The target was a DUF1456 family protein from an unclassified Gilliamella, or possibly one domain of it. The site was a mostly helical surface with a short loop running through it, offering a mix of acidic, basic and hydrophobic side chains.

Target sequence: MLFIMQANKIFNNLLHLAGLVETLDVVVELMKKSGYEVSISQIRDWRRSKNSKNYRAVPDYALEVLFNYLFDLKKSNVKNVL

The binder, an antibody Fv, started as: VH: QVQLQQSGAELVRPGTSVKISCKASGYQITFHFMGWVKQRPGHGLEWIGDIFHNIEVVNYNEKFKGKATLTADTSSSTAYMQLSSLTSEDSAVYFCATNILGGKYWGQGTTLTVSS VL: DIQMTQSSSSFSVSLGDRTTITCKASEDIQDDVAWFQQKPGNAPRLLISGANMLQTGVPSRFSGSGSGKDYTLSITSLQTEDVATYYCQQYYIRPKTFGGGTKLEIK

Predicted complex (target, then binder):
């Protein structure tokens, strides 16, 4: 049986890498700009492990939004080094 | 190299206002929050609030509403905190801080002394 | 508001010893805790975020653990440069709050 990677752990790590873990209201706005209405409660549940009572599997679009945001930050920071 | 350079120490009288600046270099302030922290001897560290200019969101600790006003000017890459109606309780070191790609960066601190 | 309690305000510790600093939250903070080191005259320095995520450039003798309400910063093999005040901070719910600090001193 193949071990399946815990997507919620990936989502939590992406929040830390994006510098957004302290500002989940900003995450709500990023999702909204991408066409998704989410709550802070949903974002917190997407950070829970599978064995947690309030576990909610992170949707693919949430991972995509954060990943694209990281790319946009990286491109912006490189452009501004000059 | 991310750097946060704060304005210099202030000695002011009670009842006045002061505006502390935090000039950012090495990144775009538009895409990152700027937080502010108060430190007094014997009182530890207190979070004042944060500002995220890109989405025009400012969050305050309720304790500092009416005392602190947070703004940012992206053209100068500078965040500001204004403290109003100063009392001796406002004498402290004030820090700006941000989180960029999981790293935490702090200004050097600004010492405010409110003296009659 | 979530209160963060550091049970000890200071420790005296011998060089090379292991020490731990504890922090208790008034409610479950879902590992949203950071540990900061601060030396006099300097800004705080982030050591650990997310309860156990060691920051780049922080020596591996520092580690974090805990869950729920109870969190711990550990320093193995204490060095002279580790003399500082250590703070925990929760960032789970605004207002973000800090523990009262624990000052490490050398015997």
């Amino acid at each position: 049986m193949l071990f399946i990677m815990q997507a919620n752990k990936i989502f939590n790590n992406l929040l830390h890498l994006a510098g957004l873990v302290e500002t989940l209201d900003v995450v709500v706005e990023l999702m909204k700009k991408s066409g998704y209405e989410v709550s802070i409660s949903q974002i917190r549940d997407w950070r829970r492990s599978k064995n947690s009572k309030n576990y909610r599997a992170v949707p693919d679009y949430a991972l995509e939004v954060l990943f694209n945001y990281l790319f946009d930050l990286k491109k912006s920071n490189v452009k501004n080094v000059l | 190299q991310v750097q946060l350079q704060q304005s210099g120490a202030e000695l002011v009288r009670p009842g006045t206002s002061v505006k502390i600046s935090c000039k950012a270099s090495g990144y775009q302030i538009t895409f990152h929050f700027m937080g502010w922290v108060k430190q007094r001897p014997g009182h530890g560290l207190e979070w004042i609030g944060d500002i995220f200019h890109n989405i025009e969101v400012v969050n305050y600790n309720e304790k500092f509403k009416g005392k602190a006003t947070l703004t940012a000017d992206t053209s100068s890459s500078t965040a500001y905190m204004q403290l109003s109606s100063l009392t001796s309780e406002d004498s402290a070191v004030y820090f700006c801080a941000t989180n960029i790609l999981g790293g935490k960066y702090w200004g050097q601190g600004t010492t405010l002394t409110v003296s009659s | 508001d979530i209160q963060m309690t550091q049970s000890s305000s200071s420790f005296s510790v011998s060089l090379g010893d292991r020490t731990t600093i504890t922090c208790k939250a008034s409610e479950d903070i879902q590992d949203d805790v950071a540990w900061f080191q601060q030396k006099p005259g300097n800004a705080p320095r982030l050591l650990i975020s997310g309860a156990n995520m060691l920051q780049t450039g922080v020596p591996s003798r520092f580690s974090g653990s805990g869950s729920g309400k109870d969190y711990t910063l550990s320093i193995t093999s204490l060095q002279t440069e580790d003399v500082a005040t250590y703070y925990c901070q929760q960032y789970y719910i605004r207002p973000k709050t800090f523990g009262g600090g624990t000052k490490l001193e050398i015997k």

All structures and binding outcomes here were computed rather than measured, and the predictions may be mistaken. Numbering runs sequentially along each chain, not by an antibody scheme. Binder residues are marked VH or VL, and unmarked ones belong to the target. Each mutant was compared with the parent sequence, meaning the best design up to that point.

Introduced into CDR-L2, arginine in place of VL Met53 improved the predicted affinity. Methionine had simply rested against the target's His16. Arginine kept that contact and added hydrogen bonds to Asn13 and His16, while the backbone of VH Gly102 switched its hydrogen bond from His16 to Leu17. A long side chain tipped with hydrogen bond donors probably suited this polar stretch of helix better than a greasy one. This mutant became the parent sequence.

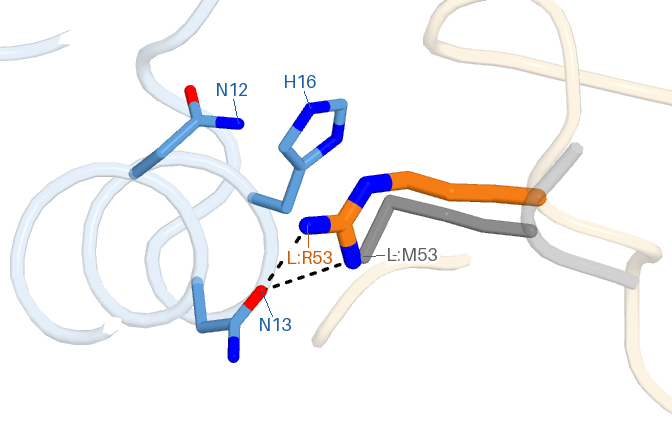
Arginine in place of VL Met53 beside the target's Asn12, Asn13 and His16, with the old side chain gray, the new one orange and target residues blue. Only one of the repeated predictions is pictured each time, with dashes for its possible hydrogen bonds; the text counts only contacts that most of the models share.

Modeling suggested that, with lysine in place of VH Val57 and valine in place of VL Tyr91, the binder gained affinity. In CDR-H2, valine had hardly reached Asp25, whereas lysine lay against it and formed a salt bridge. In CDR-L3, the smaller valine gave up tyrosine's contact with Val21 but stayed against Glu22, and VL Lys96 gained a hydrogen bond to the Glu22 backbone. The new charge pair was an appealing explanation, but neither replacement was tested alone. Both were carried forward.

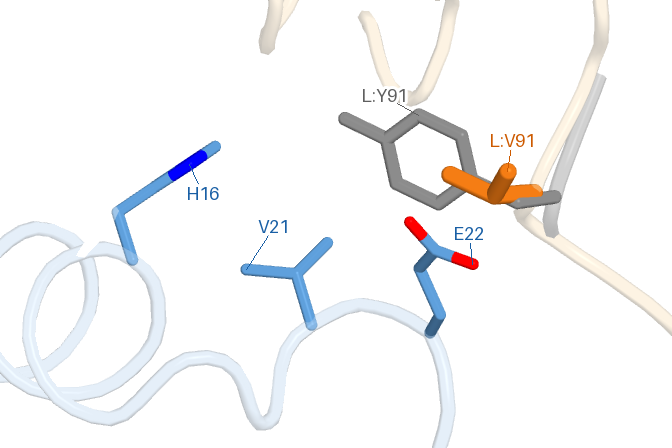
Valine in place of VL Tyr91, with the target's His16, Val21 and Glu22.

The next mutant had lysine in place of VH Asp50, tyrosine in place of VH Phe52, valine in place of VH Asn99 and tyrosine in place of VH Ile100. With these included, the binder was predicted to fall far behind the parent sequence. It could not be placed reliably on the target, so there were no new contacts to read. In the parent, VH Phe52 had leaned on Val26 and VH Asn99 had hydrogen bonded to Glu22, while the other two contributed little directly. Remodeling CDR-H2 and CDR-H3 together may have spoiled the fit, and the set was dropped.

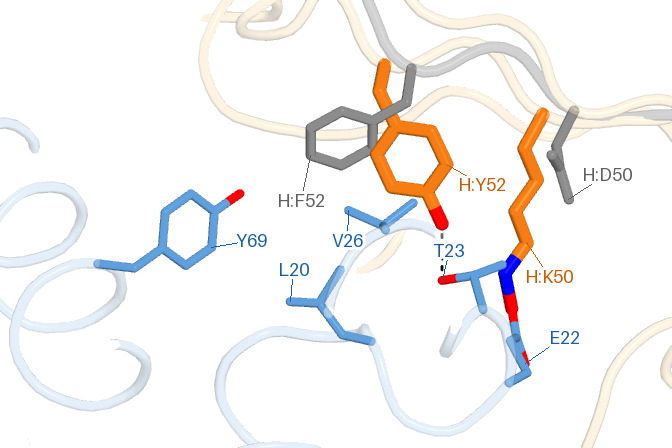
Tyrosine in place of VH Phe52 and lysine in place of VH Asp50, with the target's Leu20, Glu22, Thr23, Val26 and Tyr69.

The mutant with tryptophan in place of VH Phe31, in CDR-H1, showed essentially unchanged predicted binding. Tryptophan preserved the backbone hydrogen bond to Tyr69 and the contacts with Leu73 and Ser76, and its larger ring also reached Asp72 and lay against Tyr69. There was evidently room for the extra bulk but little reward for it, and phenylalanine stayed.

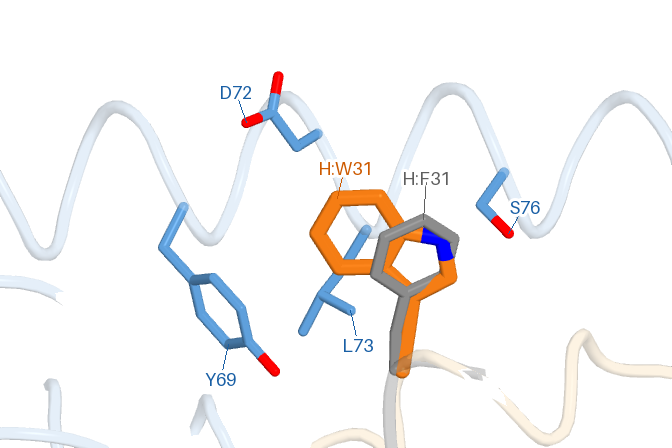
Tryptophan in place of VH Phe31, with the target's Tyr69, Asp72, Leu73 and Ser76.

The binder was then altered by aspartate in place of VH Gln28, isoleucine in place of VH Phe31, leucine in place of VH Ile55 and phenylalanine in place of VH Leu101. Its modeled grip tightened. At VH 101, in CDR-H3, leucine had only skimmed the target, but phenylalanine settled against Leu73, Lys74 and Asn77 and made a backbone hydrogen bond with Leu17. VH Leu55 added Lys33 to the existing contacts with Val26 and Glu29. VH Ile31 traded Ser76 for Asp72, and VH Asp28 swapped glutamine's packing against Ser76 and Asn80 for a backbone hydrogen bond to Ser76.

Nearby, VH Gly26 and VH His32 gained hydrogen bonds, although VL Gln30 and VL Arg53 lost theirs to Arg44 and His16. Better filling of the surface around Leu73 plausibly helped, but the credit belonged to the group, and all four replacements entered the parent sequence.

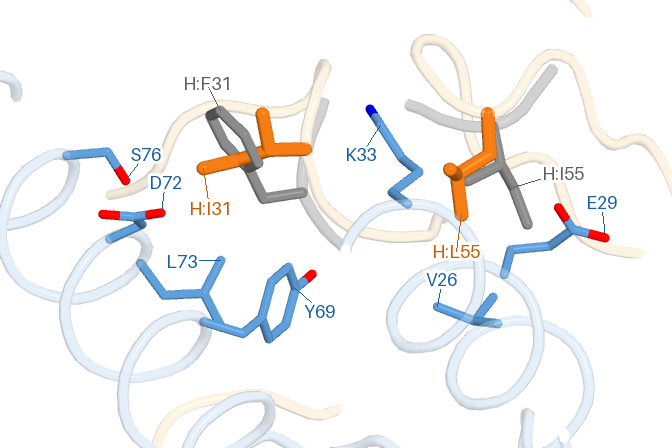
Isoleucine in place of VH Phe31 and leucine in place of VH Ile55, with the target's Val26, Glu29, Lys33, Tyr69, Asp72, Leu73 and Ser76.

Tryptophan in place of the new VH Ile31 was predicted to be neutral for binding. Again the ring covered more of the helix, adding side chain contact with Tyr69 and Ser76, but VH Gly26 and VH His32 lost their recent hydrogen bonds as VH Asp28 gained others. The position seemed tolerant of different hydrophobic shapes, all of which kept the backbone bond to Tyr69. Isoleucine remained.

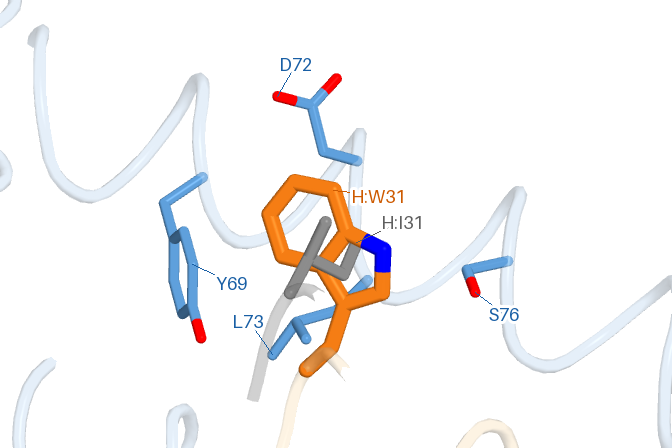
Tryptophan in place of VH Ile31, with the target's Tyr69, Asp72, Leu73 and Ser76.

Introduced together, asparagine in place of VH Phe101 and phenylalanine in place of the framework residue VL Ser49 compromised the predicted affinity. The small, polar asparagine lost the packing against Leu73, Lys74 and Asn77 and the backbone bond with Leu17, and CDR-H1 lost hydrogen bonds to Tyr69 and Asn77. VL Phe49 made firmer contact with His16 than serine had. Removing the ring at VH 101 looked the likelier cause, though the pairing left that unproven. Neither replacement was kept.

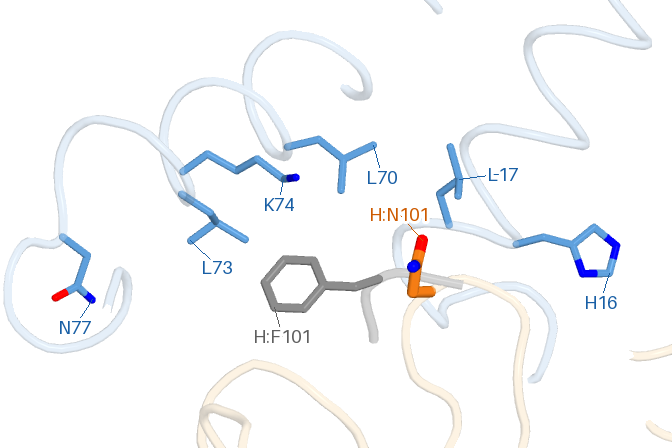
Asparagine in place of VH Phe101, with the target's His16, Leu17, Leu70, Leu73, Lys74 and Asn77.

Modeling suggested that, with glutamate in place of VL Ile93 in CDR-L3, the binder retained its affinity. An acid near Arg44 might have made a salt bridge, but glutamate, like isoleucine, only grazed that residue. Opposite charges apparently gained nothing without the geometry to pair up, and the parent sequence stood.

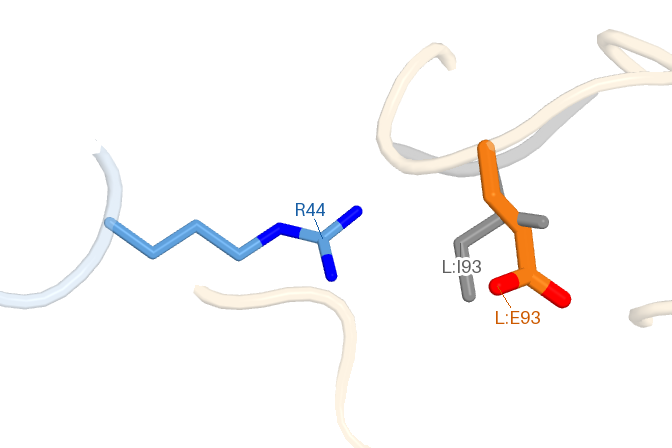
Glutamate in place of VL Ile93, with the target's Arg44.

With isoleucine in place of VH Asn99, the binder was expected to track the parent sequence closely. Isoleucine kept the contact with Gly19 and exchanged the hydrogen bond to Glu22 for simple packing, while neighboring contacts reshuffled. That bond therefore seemed dispensable, perhaps because VH Lys104 and VL Lys96 already paired with Glu22. The replacement was not adopted.

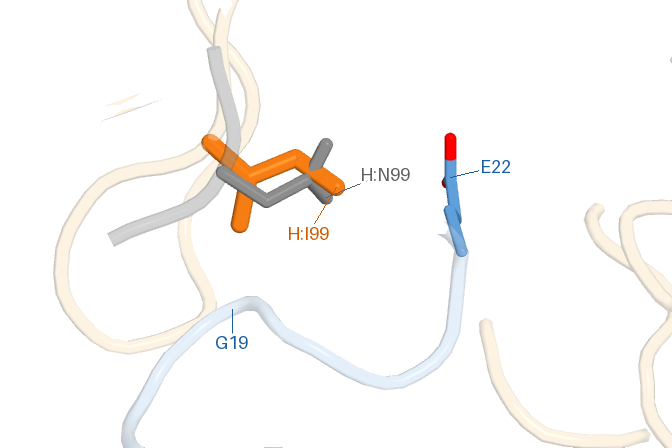
Isoleucine in place of VH Asn99, with the target's Gly19 and Glu22.

The mutant with leucine in place of VL Arg94, in CDR-L3, showed about the same predicted binding. Arginine's salt bridge with Asp25 disappeared, and leucine only brushed Glu22 and Asp25. Since VH Lys57 also paired with Asp25, a second positive partner may have added little. Arginine was left in the parent sequence.

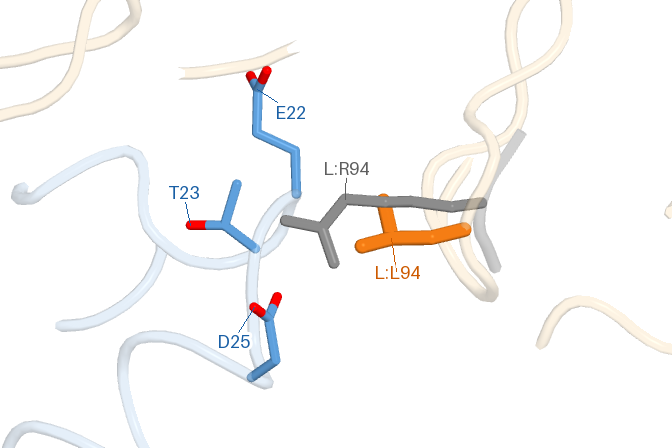
Leucine in place of VL Arg94, with the target's Glu22, Thr23 and Asp25.

Next the binder was altered by threonine in place of VH Asp28, leucine in place of VH Phe52, leucine in place of VH Phe101 and tryptophan in place of VL Asp32. Its predicted grip loosened greatly, and no dependable bound arrangement emerged. The mutant had shed the ring against Val26 and Tyr69, the ring against Leu73, and the CDR-L1 acid that paired with Arg47. Any of these might have mattered, although leucine at VH 101 had been compatible with a bound pose in earlier designs. The set was discarded.

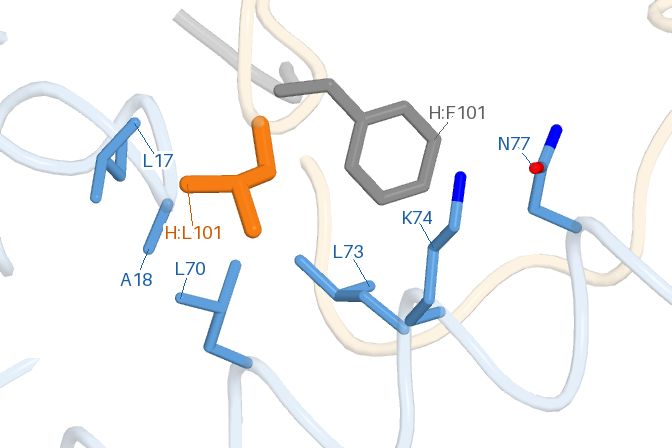
Leucine in place of VH Phe101, laid onto the parent's pose, with the target's Leu17, Ala18, Leu70, Leu73, Lys74 and Asn77.

Methionine in place of VH Leu55 was neutral for modeled binding. It held on to Val26 and Glu29 and touched Leu30 instead of Lys33. One medium-sized hydrophobic side chain seemed to serve this patch as well as another, so leucine stayed.

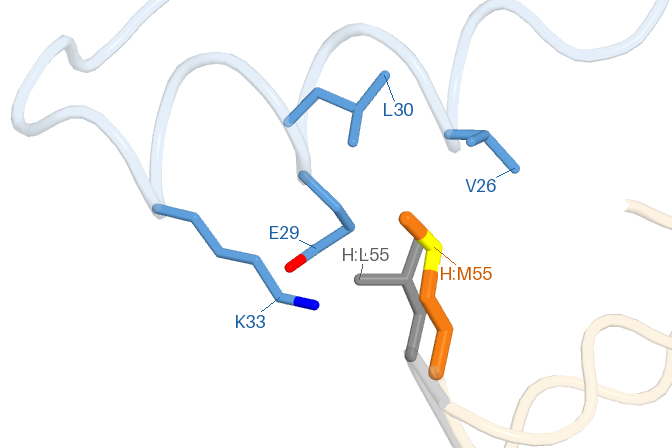
Methionine in place of VH Leu55, with the target's Val26, Glu29, Leu30 and Lys33.

Introduced into CDR-L3, arginine in place of VL Tyr92 and glutamine in place of VL Arg94 conserved the predicted affinity. The new arginine kept tyrosine's packing and backbone hydrogen bond with Arg44, but put a positive charge near Arg44, Arg47 and Arg48. Glutamine gave up the salt bridge with Asp25, while VL Arg53 regained its hydrogen bond to His16. The contacts did not clearly explain why the like charges were tolerated. The parent sequence was unchanged.

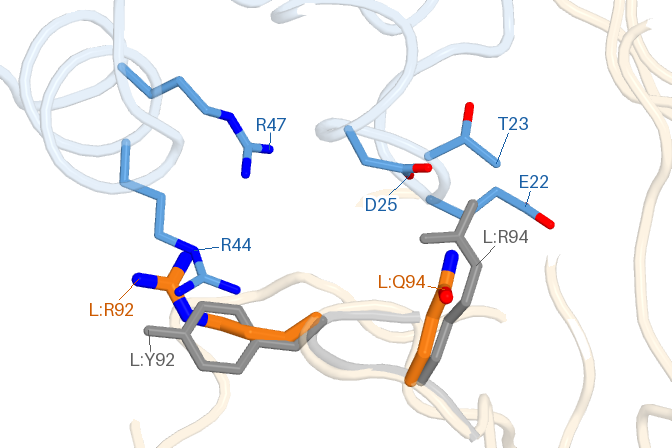
Arginine in place of VL Tyr92 and glutamine in place of VL Arg94, with the target's Glu22, Thr23, Asp25, Arg44 and Arg47.

Modeling suggested that, with arginine in place of VH Asn99, proline in place of VH Gly102, leucine in place of VL Gly50 and threonine in place of VL Tyr92, the binder lost a great deal of affinity. Arginine made only glancing contact with His16 and Glu22, and glycine's backbone bond with Leu17 vanished with proline. VL Leu50 pressed against His16, and VL Thr92 hydrogen bonded to Arg44 without tyrosine's packing. CDR-H1 also lost bonds to Tyr69 and Asn77. Proline restricts the backbone and lacks an amide hydrogen, so it may have distorted CDR-H3, but it was not tested alone. None of these was retained.

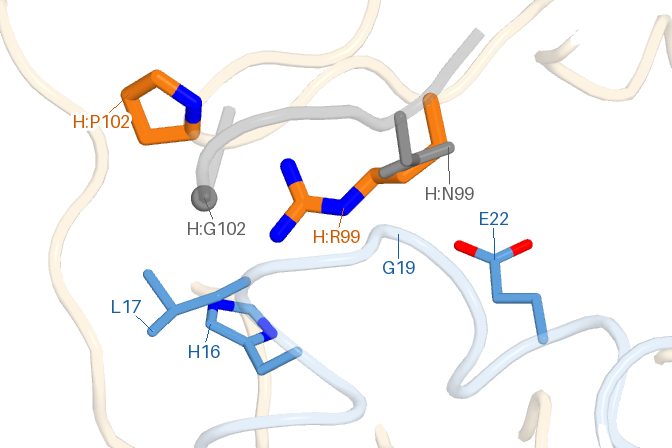
Arginine in place of VH Asn99 and proline in place of VH Gly102, with the target's His16, Leu17, Gly19 and Glu22.

With phenylalanine in place of VH Ile100 and alanine in place of VL Gly50, the binder was predicted to underperform the parent sequence. Phenylalanine met Leu73 as isoleucine had, and alanine stayed at the fringe of His16. The losses lay next door, where VH Asn99 left Gly19 and VH Gly102 lost its backbone bond with Leu17. Added bulk at either position may have nudged CDR-H3 out of place, and both replacements were dropped.

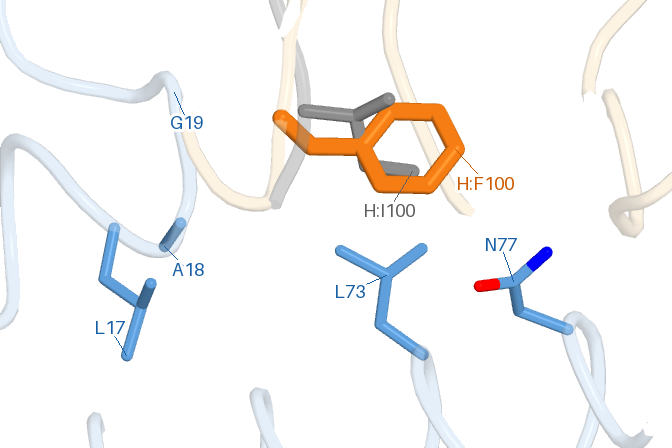
Phenylalanine in place of VH Ile100, with the target's Leu17, Ala18, Gly19, Leu73 and Asn77.

The best design overall thus carried VH Asp28, Ile31, Leu55, Lys57 and Phe101, together with VL Arg53 and Val91. It had a confidently modeled interface and was predicted to bind far better than the starting Fv.

Final sequence: VH: QVQLQQSGAELVRPGTSVKISCKASGYDITIHFMGWVKQRPGHGLEWIGDIFHNLEKVNYNEKFKGKATLTADTSSSTAYMQLSSLTSEDSAVYFCATNIFGGKYWGQGTTLTVSS VL: DIQMTQSSSSFSVSLGDRTTITCKASEDIQDDVAWFQQKPGNAPRLLISGANRLQTGVPSRFSGSGSGKDYTLSITSLQTEDVATYYCQQVYIRPKTFGGGTKLEIK

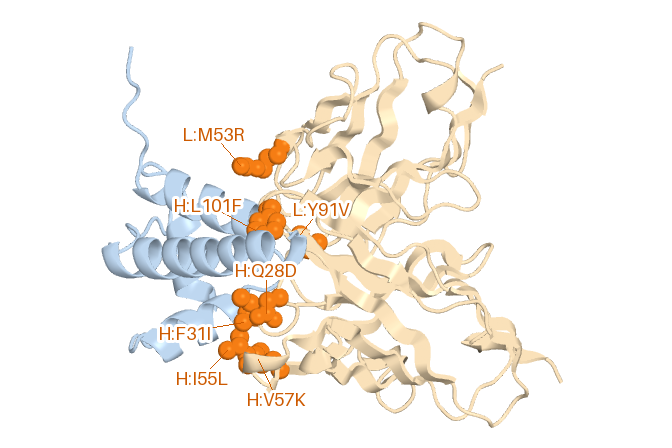
The whole final complex, with the target pale blue, the binder pale orange and side chains that differ from the start shown as orange spheres.

The predictions favored hydrophobic cover around the target's Leu73, from VH Ile31, VH Ile100 and an aromatic ring at VH 101, and around Val26, from VH Phe52 and a leucine or methionine at VH 55. Backbone hydrogen bonds tied CDR-H3 to Leu17 and CDR-H1 to the helix bearing Tyr69. Around these sat complementary polar groups: VH Lys104 and VL Lys96 at Glu22, VH Lys57 at Asp25, and VL Asp32 at Arg47. A long hydrogen bond donor at VL 53, facing Asn13 and His16, was the only replacement predicted to help on its own.

Tryptophan at VH 31, isoleucine at VH 99, an acid at VL 93 and loss of the charge at VL 94 made little computed difference. The changes to avoid, each seen only in combination, were removing the ring at VH 101, altering VH Phe52 or VL Asp32, enlarging VH Ile100 or VL Gly50, and putting proline at VH 102. Above all, the predictions favored keeping the CDR-H3 backbone seated against Leu17, with a large hydrophobic side chain reaching across to Leu73.